The target was an archaeal dihydropteroate synthase, or possibly one domain of it: MLVISERINGLFAAVGRAIDARDEKFIQQHAVQQMECGAQALDLNVGPGRDDGPAAMEWLVRTVQEVSDLPLCIDTPGIKTMTAGVKACRNKLIINSTTAEINKMQALFPLAREHDADVICLTMDERGVPNDSESRAEMAMLMMTTAMEHEIMPDRLLLDPLVMPIKAAQDQAMKVIKAMQLFQTLNDPAPRTVVGLSNVSNGAKERSILNRTFLAMLMGAGLGAAIVDVQDAELMAIIKAGELLKAEKLYCDDFLRA

The starting binder was a 118-residue nanobody: QVQLVESGGGLVRPGGSLRLSCAASGSISDFNILGWYRQAPGKQRELVARITKSGYTQYADSVKGRFTISRDNAKNAVYLQMNSLKPEDTAVYYCNATLITGVLIDYWGQGTQVTVSS

In silico complex, binder last:
């Protein structure tokens, strides 16, 4: 499973302050810490509400790639901010994200093709997030067919069913699992899937147990990638155990040390 | 950080009307979803109404035709017009603003009490 660190995000107070100050040392030490915790890709988000989004993203990408060769997941809703990050990036690139909104796909799929980027596709459009699994799958199909019209093959896509907070939408957790299983029927070979795992526990008191439990359930349902808190050692142990239980890696007694 | 503050709650007789307001401390124009939720004692928090960035609306079946959500991006405000109020509408009403990327970010107000009783 592809493990993407969520921690390089301006929403975290220390990271936001470091971006404001252009504190290269803090960001680079933080990126190394995420790699040491087992990150296989780094999600980069400058945080919401910035007037300087494109400049901040360009700086963040350049700063991180000086100390990391990992794939960079450029995480922003803004087309200009995305473009600035993508153009600054030398590493393997993941665009986070498009939606099924036509204007967004028309801007982001050509950018992805030009820069040889993978694309995270959120199963939502201008009407919001669908309430059921089948509507999520219909949006996933629309985004896949639109990507192919732009010469982006399905193996460049990561389909995101949109994990919703249990506190706000308790009925959605299992619908997300079913949507992810439906996504696996949309192409042969099955398209890759991704989630922002920490969404499930937004606003909840017991965040860690909810995140760890839901990750195990998603892995059992065939999850391919996750944006997670790699600093949660128990979560990372669950990922390693899940890979053994799925027969993706050979068992040994020291599997947490591998 | 965006702070959300609800106002306009209170006591009203059945059949009456209230207008709830949600004031944001910053811009709401970029949020994918703005919404109103409610929670009655002993019940789960439930969606009442939501409005997307593009202006599409969705309502709970129990409030369709009686409630209207609107947004004013220039004033950074979200409104809920509640008409034909029933005792079953009694709850704390919460404003929510949601930004969806690969990671969901949401903000909640502290809530405003609406009580519908004779």
């Amino acid at each position: 499973m592809l493990v993407i660190s969520e921690r390089i995000n301006g929403l975290f107070a220390a990271v936001g302050r470091a971006i404001d100050a252009r504190d290269e040392k803090f960001i680079q030490q933080h990126a190394v810490q995420q790699m040491e915790c087992g990150a296989q890709a780094l999600d980069l988000n400058v945080g919401p509400g910035r007037d300087d989004g494109p400049a901040a993203m360009e700086w963040l990408v350049r700063t991180v790639q000086e100390v990391s060769d990992l794939p960079l997941c450029i995480d922003t809703p803004g087309i200009k901010t995305m473009t600035a990050g993508v153009k600054a990036c030398r590493n393997k690139l993941i665009i986070n994200s498009t939606t099924a909104e036509i204007n967004k796909m028309q801007a982001l799929f050509p950018l992805a093709r030009e820069h040889d980027a993978d694309v995270i596709c959120l199963t939502m459009d201008e009407r919001g997030v669908p309430n059921d699994s089948e509507s999520r799958a219909e949006m996933a199909m629309l985004m896949m067919t639109t990507a192919m019209e732009h010469e982006i093959m399905p193996d460049r896509l990561l389909l995101d069913p949109l994990v919703m907070p249990i506190k706000a939408a308790q009925d959605q957790a299992m619908k997300v699992i079913k949507a992810m299983q439906l996504f696996q029927t949309l192409n042969d070979p099955a398209p890759r899937t991704v989630v922002g795992l920490s969404n499930v526990s937004n606003g909840a008191k017991e965040r860690s147990i909810l995140n760890r439990t839901f990750l195990a359930m998603l892995m059992g349902a065939g999850l391919g990638a996750a944006i997670v808190d790699v600093q949660d050692a128990e979560l990372m142990a669950i990922i390693k155990a899940g890979e053994l239980l799925k027969a993706e890696k050979l068992y040994c007694d020291d599997f947490l040390r591998a | 950080q965006v702070q959300l503050v609800e106002s306009g709650g209170g006591l009203v007789r059945p059949g009456g009307s209230l207008r709830l307001s949600c004031a944001a401390s910053g811009s709401i124009s970029d949020f994918n979803i703005l919404g109103w939720y409610r929670q009655a004692p002993g019940k789960q928090r439930e969606l009442v109404a939501r409005i997307t960035k593009s202006g599409y609306t969705q309502y709970a079946d129990s409030v369709k035709g009686r409630f209207t959500i609107s947004r004013d991006n220039a004033k950074n405000a979200v409104y809920l017009q509640m008409n034909s109020l029933k005792p079953e509408d009694t709850a704390v009403y919460y404003c929510n603003a949601t930004l969806i990327t690969g990671v969901l970010i949401d903000y909640w107000g502290q809530g405003t009490q609406v009580t519908v009783s004779s």

The site consisted mostly of target loops, including M124–N131 and L162–Q170, together with polar strand residues such as D75, N96 and D160. The binder's CDR2 lay against target E126, R127 and V129, while its CDR3 reached D75, N96, M164, P165, N199 and N202. Numbering runs sequentially along each chain rather than by an antibody scheme.

All structures were modelled, and all outcomes were predicted by scoring those models rather than measured. Each mutant was compared with the parent sequence, the best design up to that point.

## Mutant 1: N32D

N32D, in CDR1, ranked higher than the starting binder. The asparagine had rested against target M124, whereas the aspartate made no lasting contact with the target, so the contacts did not explain the gain. This mutant became the parent sequence.

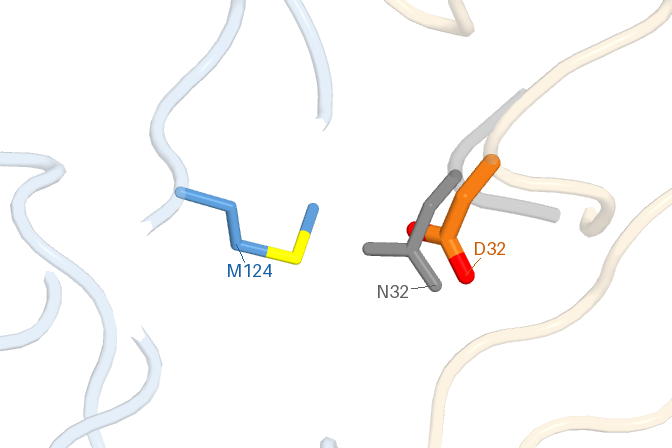
N32D beside target M124, with the old side chain in gray, the new one in orange and target residues in blue. In every panel, a dashed line is a polar contact in that particular model; a bond that most other predictions lack is treated as absent in the text.

## Mutant 2: Y56L+Y107L

Y56L+Y107L was inferior by the score and was dropped. In CDR2, Y56 had covered target E126 and R127, but leucine reached only R127. Position 107, in CDR3, grazed target L11 with either residue. The binder shifted, losing its R50 hydrogen bond to target V129 and its packing on A168 and P48. Removing the broad ring at 56 may have loosened the fit, though neither swap was tested alone.

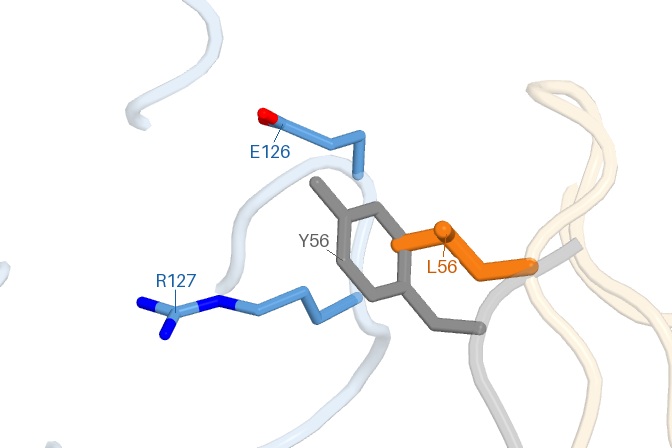
Y56L with target E126 and R127.

## Mutant 3: G102R

Predicted affinity decreased sharply with G102R, in CDR3. The glycine backbone had hydrogen-bonded to target D75, but with arginine no reliable bound arrangement emerged. Although nearby target acids might seem to invite a positive charge, there was probably too little room for so long a side chain. The parent sequence was kept.

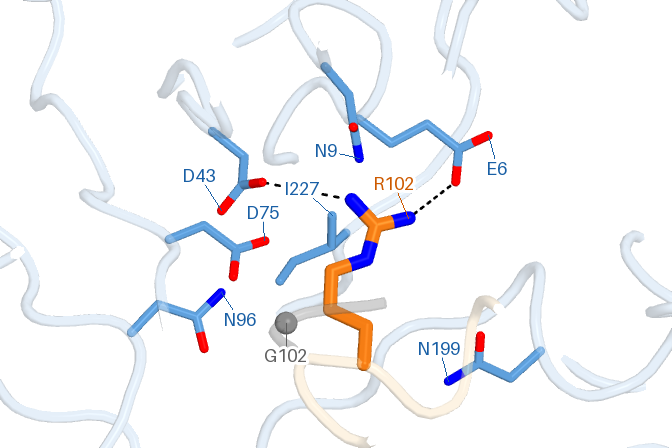
G102R among target E6, D43, D75, N96 and N199.

## Mutant 4: G102S+V103N

G102S+V103N was expected to enhance affinity and became the parent sequence. In place of glycine's backbone bond to target D75, serine hydrogen-bonded to target N96 and D160 and, through its backbone, to N199. Binder V103 had only brushed the target, whereas asparagine bonded to D75. Compact polar groups appeared to suit this polar recess, outweighing lost packing on target A168 and P48, but the credit belonged to the pair.

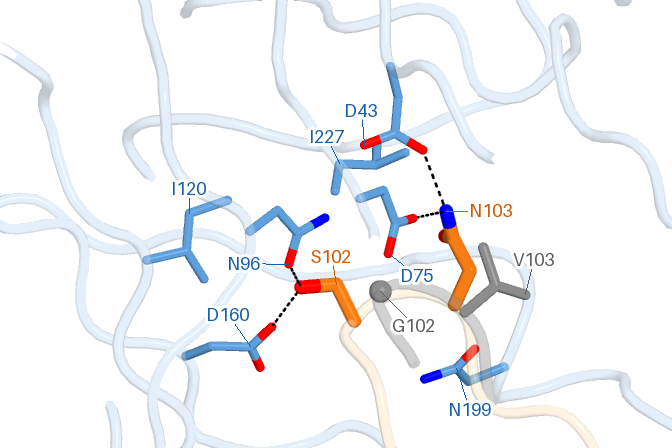
G102S+V103N with target D75, N96, D160 and N199.

## Mutant 5: S102K

S102K ranked far lower and was discarded. Serine's bonds to target N96, D160 and N199 gave way to a complex that could not be modelled with confidence. Like arginine, lysine was probably too long for the recess.

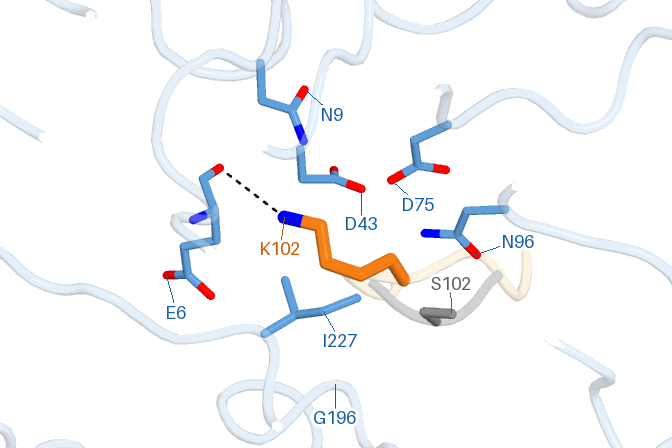
S102K near target D43, D75 and N96.

## Mutant 6: T52S+S102R

The predicted effect of T52S+S102R was strongly negative, and the parent sequence stood. In CDR2, T52 had bonded to the backbone of target E126 and leaned on R127, while S102 had bonded within the recess. The mutant had no dependable placement. Arginine at 102 was the likelier cause, given G102R, but the effect of T52S remained unknown.

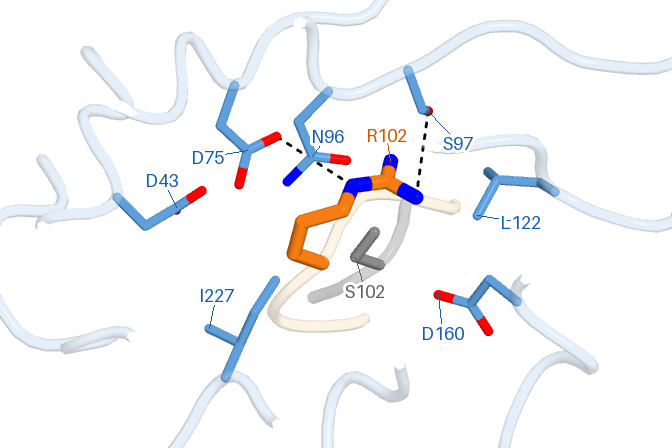
S102R near target D75, N96 and D160.

## Mutant 7: I33E

With I33E, in CDR1, predicted affinity increased greatly. Isoleucine had scarcely reached target G128, whereas glutamate hydrogen-bonded to the backbone of V129. A carboxylate is a good acceptor for an exposed backbone NH and may have anchored this edge of the interface. In CDR3, L99 also regained its packing on target P48, and D106 bonded to target N202. The swap was carried forward.

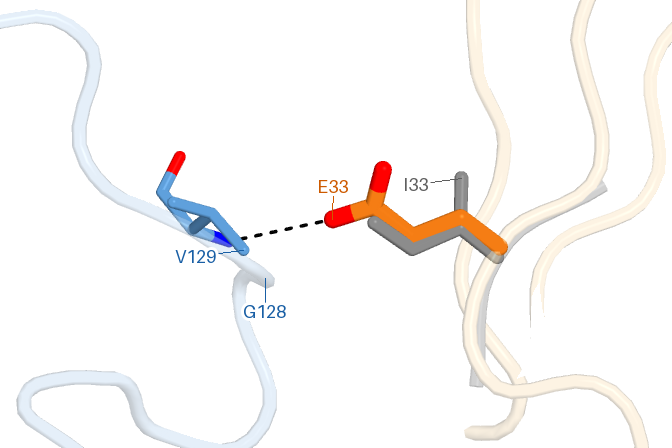
I33E with target G128 and V129.

## Mutant 8: E33W

E33W was expected to reduce affinity, so glutamate stayed. Tryptophan lay against target G128, V129 and M164 but gave up the hydrogen bond. Binder L99 left target P48, and framework R45 came close to the similarly charged target K167. Broader packing apparently could not replace a well-placed acceptor.

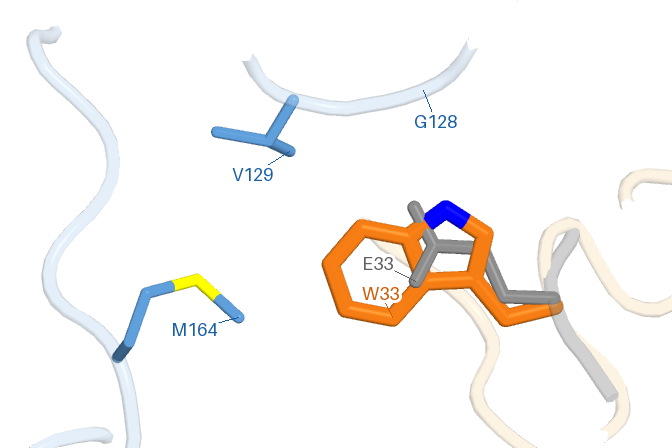
E33W with target G128, V129 and M164.

## Mutant 9: R50Q+I105L

R50Q+I105L ranked about level with the parent sequence and was not adopted. In CDR2, R50 had bonded to the backbone of target R127 and V129 and rested on G128, while glutamine merely skimmed R127. In CDR3, leucine kept isoleucine's contacts with target L11 and P48, though binder L99 lost P48. The arginine's bonds seemed to matter less than their appearance suggested.

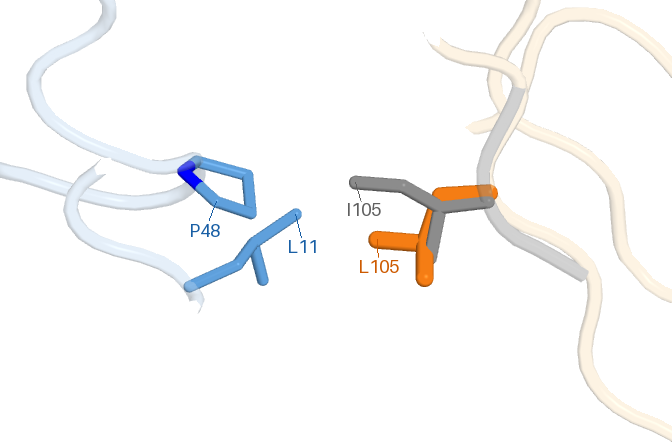
I105L with target L11 and P48.

## Mutant 10: Y56S+D106L

Predicted affinity decreased with Y56S+D106L, which was set aside. Serine still met target R127, as tyrosine had. Leucine at 106 exchanged aspartate's hydrogen bond to target N202 for packing on P165, and the binder's L104 backbone also lost N202. Either the lost bonds or the smaller surface at 56 could have been responsible.

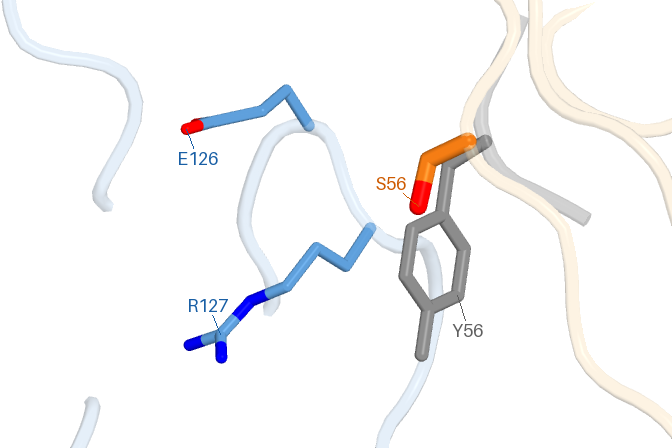
Y56S with target E126 and R127.

## Mutant 11: S102Y

S102Y was markedly inferior by the score, and serine was retained. Tyrosine abandoned the bonds to target N96 and N199 and lay instead against target N45, G47, P48 and P77. Binder T101 gained contact with P77, but L104 and D106 lost bonds to target N199 and N202, respectively. A neutral ring thus fared as poorly as the long cations, pointing to size as the shared problem.

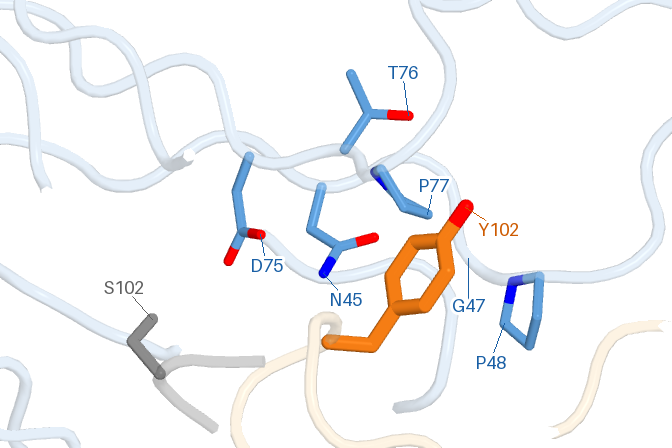
S102Y with target N45, G47, P48 and P77, the old binder overlaid on the new pose.

## Mutant 12: L104G

L104G, in CDR3, ranked much lower and was dropped. Glycine preserved the backbone bonds to target N199 and N202 but lost leucine's packing on M164, P165 and N199. Elsewhere, binder S102 gained a backbone bond to target G196, R50 lost its bond to target V129, and R45 approached target K167. Leucine's hydrophobic bulk probably supplied much of this position's value, although glycine may also have made the loop too flexible.

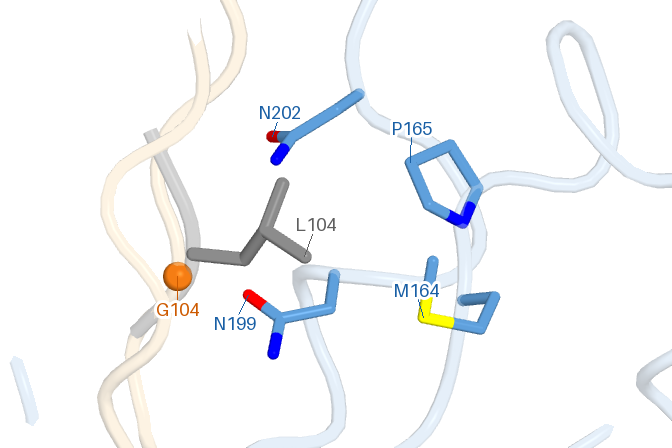
L104G with target M164, P165, N199 and N202.

## Mutant 13: E33K+L104F

E33K+L104F was expected to reduce affinity severely, leaving the parent sequence in place. Lysine, which cannot accept a bond from a backbone NH, lost target V129 and found no stable partner. Phenylalanine kept both backbone bonds and packed on target P165, N199 and N202, but missed M164. CDR2 lost bonds to target E126 and V129, while CDR1 picked up G49 and P77. The two swaps' contributions could not be separated.

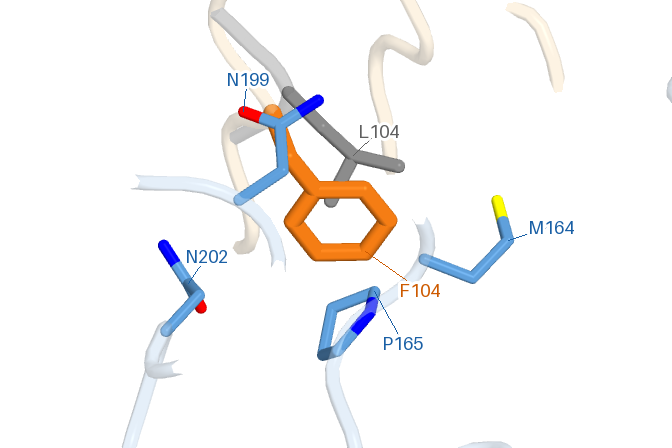
L104F with target M164, P165, N199 and N202.

## Mutant 14: S54L

S54L, in CDR2, left predicted affinity essentially unchanged and was not kept. Serine's bond to the backbone of target E126 became a packing contact with the same residue, and binder L99 slipped off target P48. Either kind of contact seemed acceptable at 54.

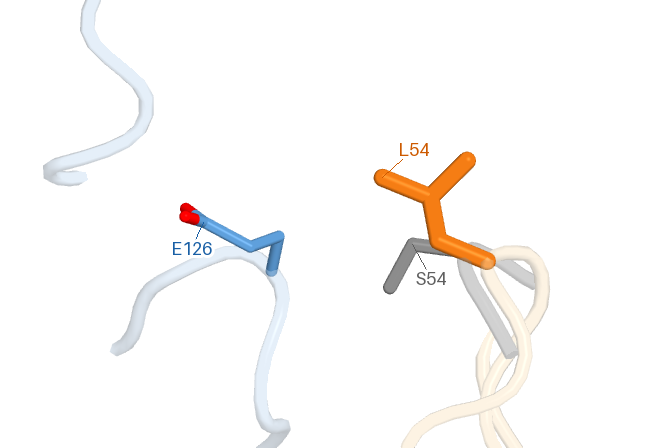
S54L with target E126.

## Mutant 15: I105L

The predicted effect of I105L alone was neutral, so isoleucine remained. Both isomers packed on target L11 and P48, and binder L99 again lost P48 at no evident cost. This result implied that R50Q had also been roughly neutral in the earlier pair.

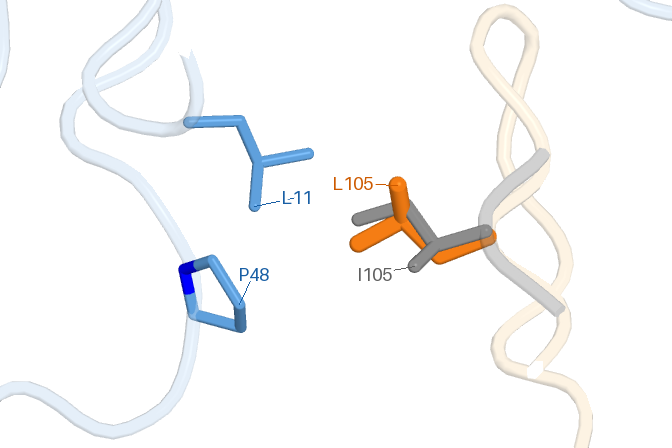
I105L alone, against target L11 and P48.

## Mutant 16: S54D+T101S

S54D+T101S was comparable by the score and did not replace the parent sequence. Aspartate traded the bond to target E126 for packing and sat near another acid, target E101. Binder T101, in CDR3, had only lightly touched target D75, L122, L162 and N199. Serine there gained a backbone bond to N199 as S102 lost its own, so the changes may have offset each other.

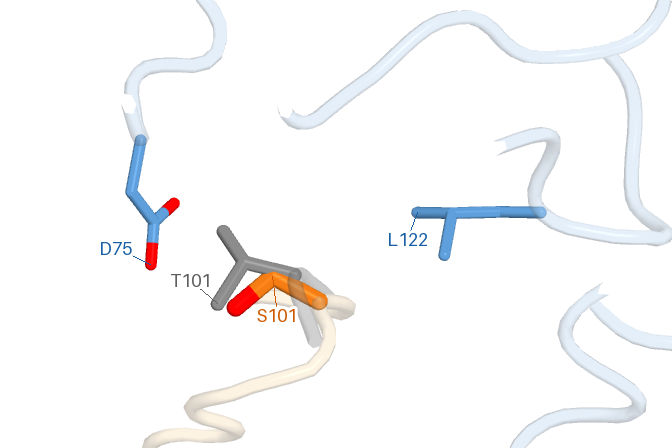
T101S with target D75 and L122.

## The resulting design

The best design was mutant 7, carrying N32D+I33E+G102S+V103N, which ranked far higher than the start and had a confidently modelled interface: QVQLVESGGGLVRPGGSLRLSCAASGSISDFDELGWYRQAPGKQRELVARITKSGYTQYADSVKGRFTISRDNAKNAVYLQMNSLKPEDTAVYYCNATLITSNLIDYWGQGTQVTVSS

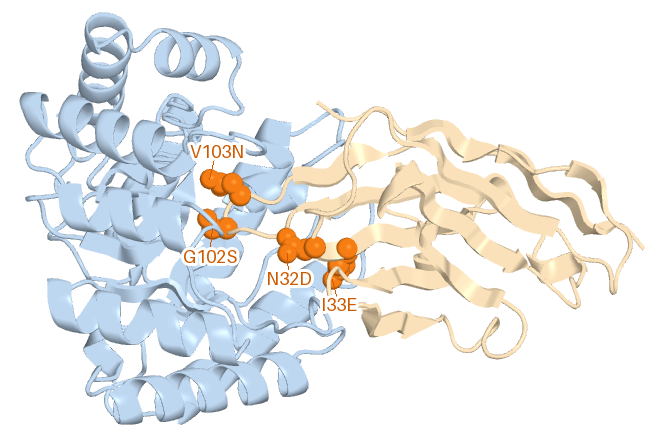
The whole final complex, with the target in pale blue, the binder in pale orange and the side chains that differ from the start as orange spheres.

The predictions favored three features above all: glutamate at binder position 33 to bond with the backbone of target V129; a very small residue at 102, with serine reaching target N96; and leucine at 104 to cover target M164 and P165 while its backbone bonded to N199 and N202. D32 was also preferred, for no visible reason. Support for N103, for Y56 against target R127 and for D106 bonded to target N202 came only from paired swaps. Positions 50, 54, 101 and 105 appeared tolerant of the swaps tried.

The changes to avoid, by the same predictions, were long or bulky side chains at 102 whatever their charge, replacement of the acceptor at 33 with a hydrophobic or probably a positive residue, and removal of the side chain at 104.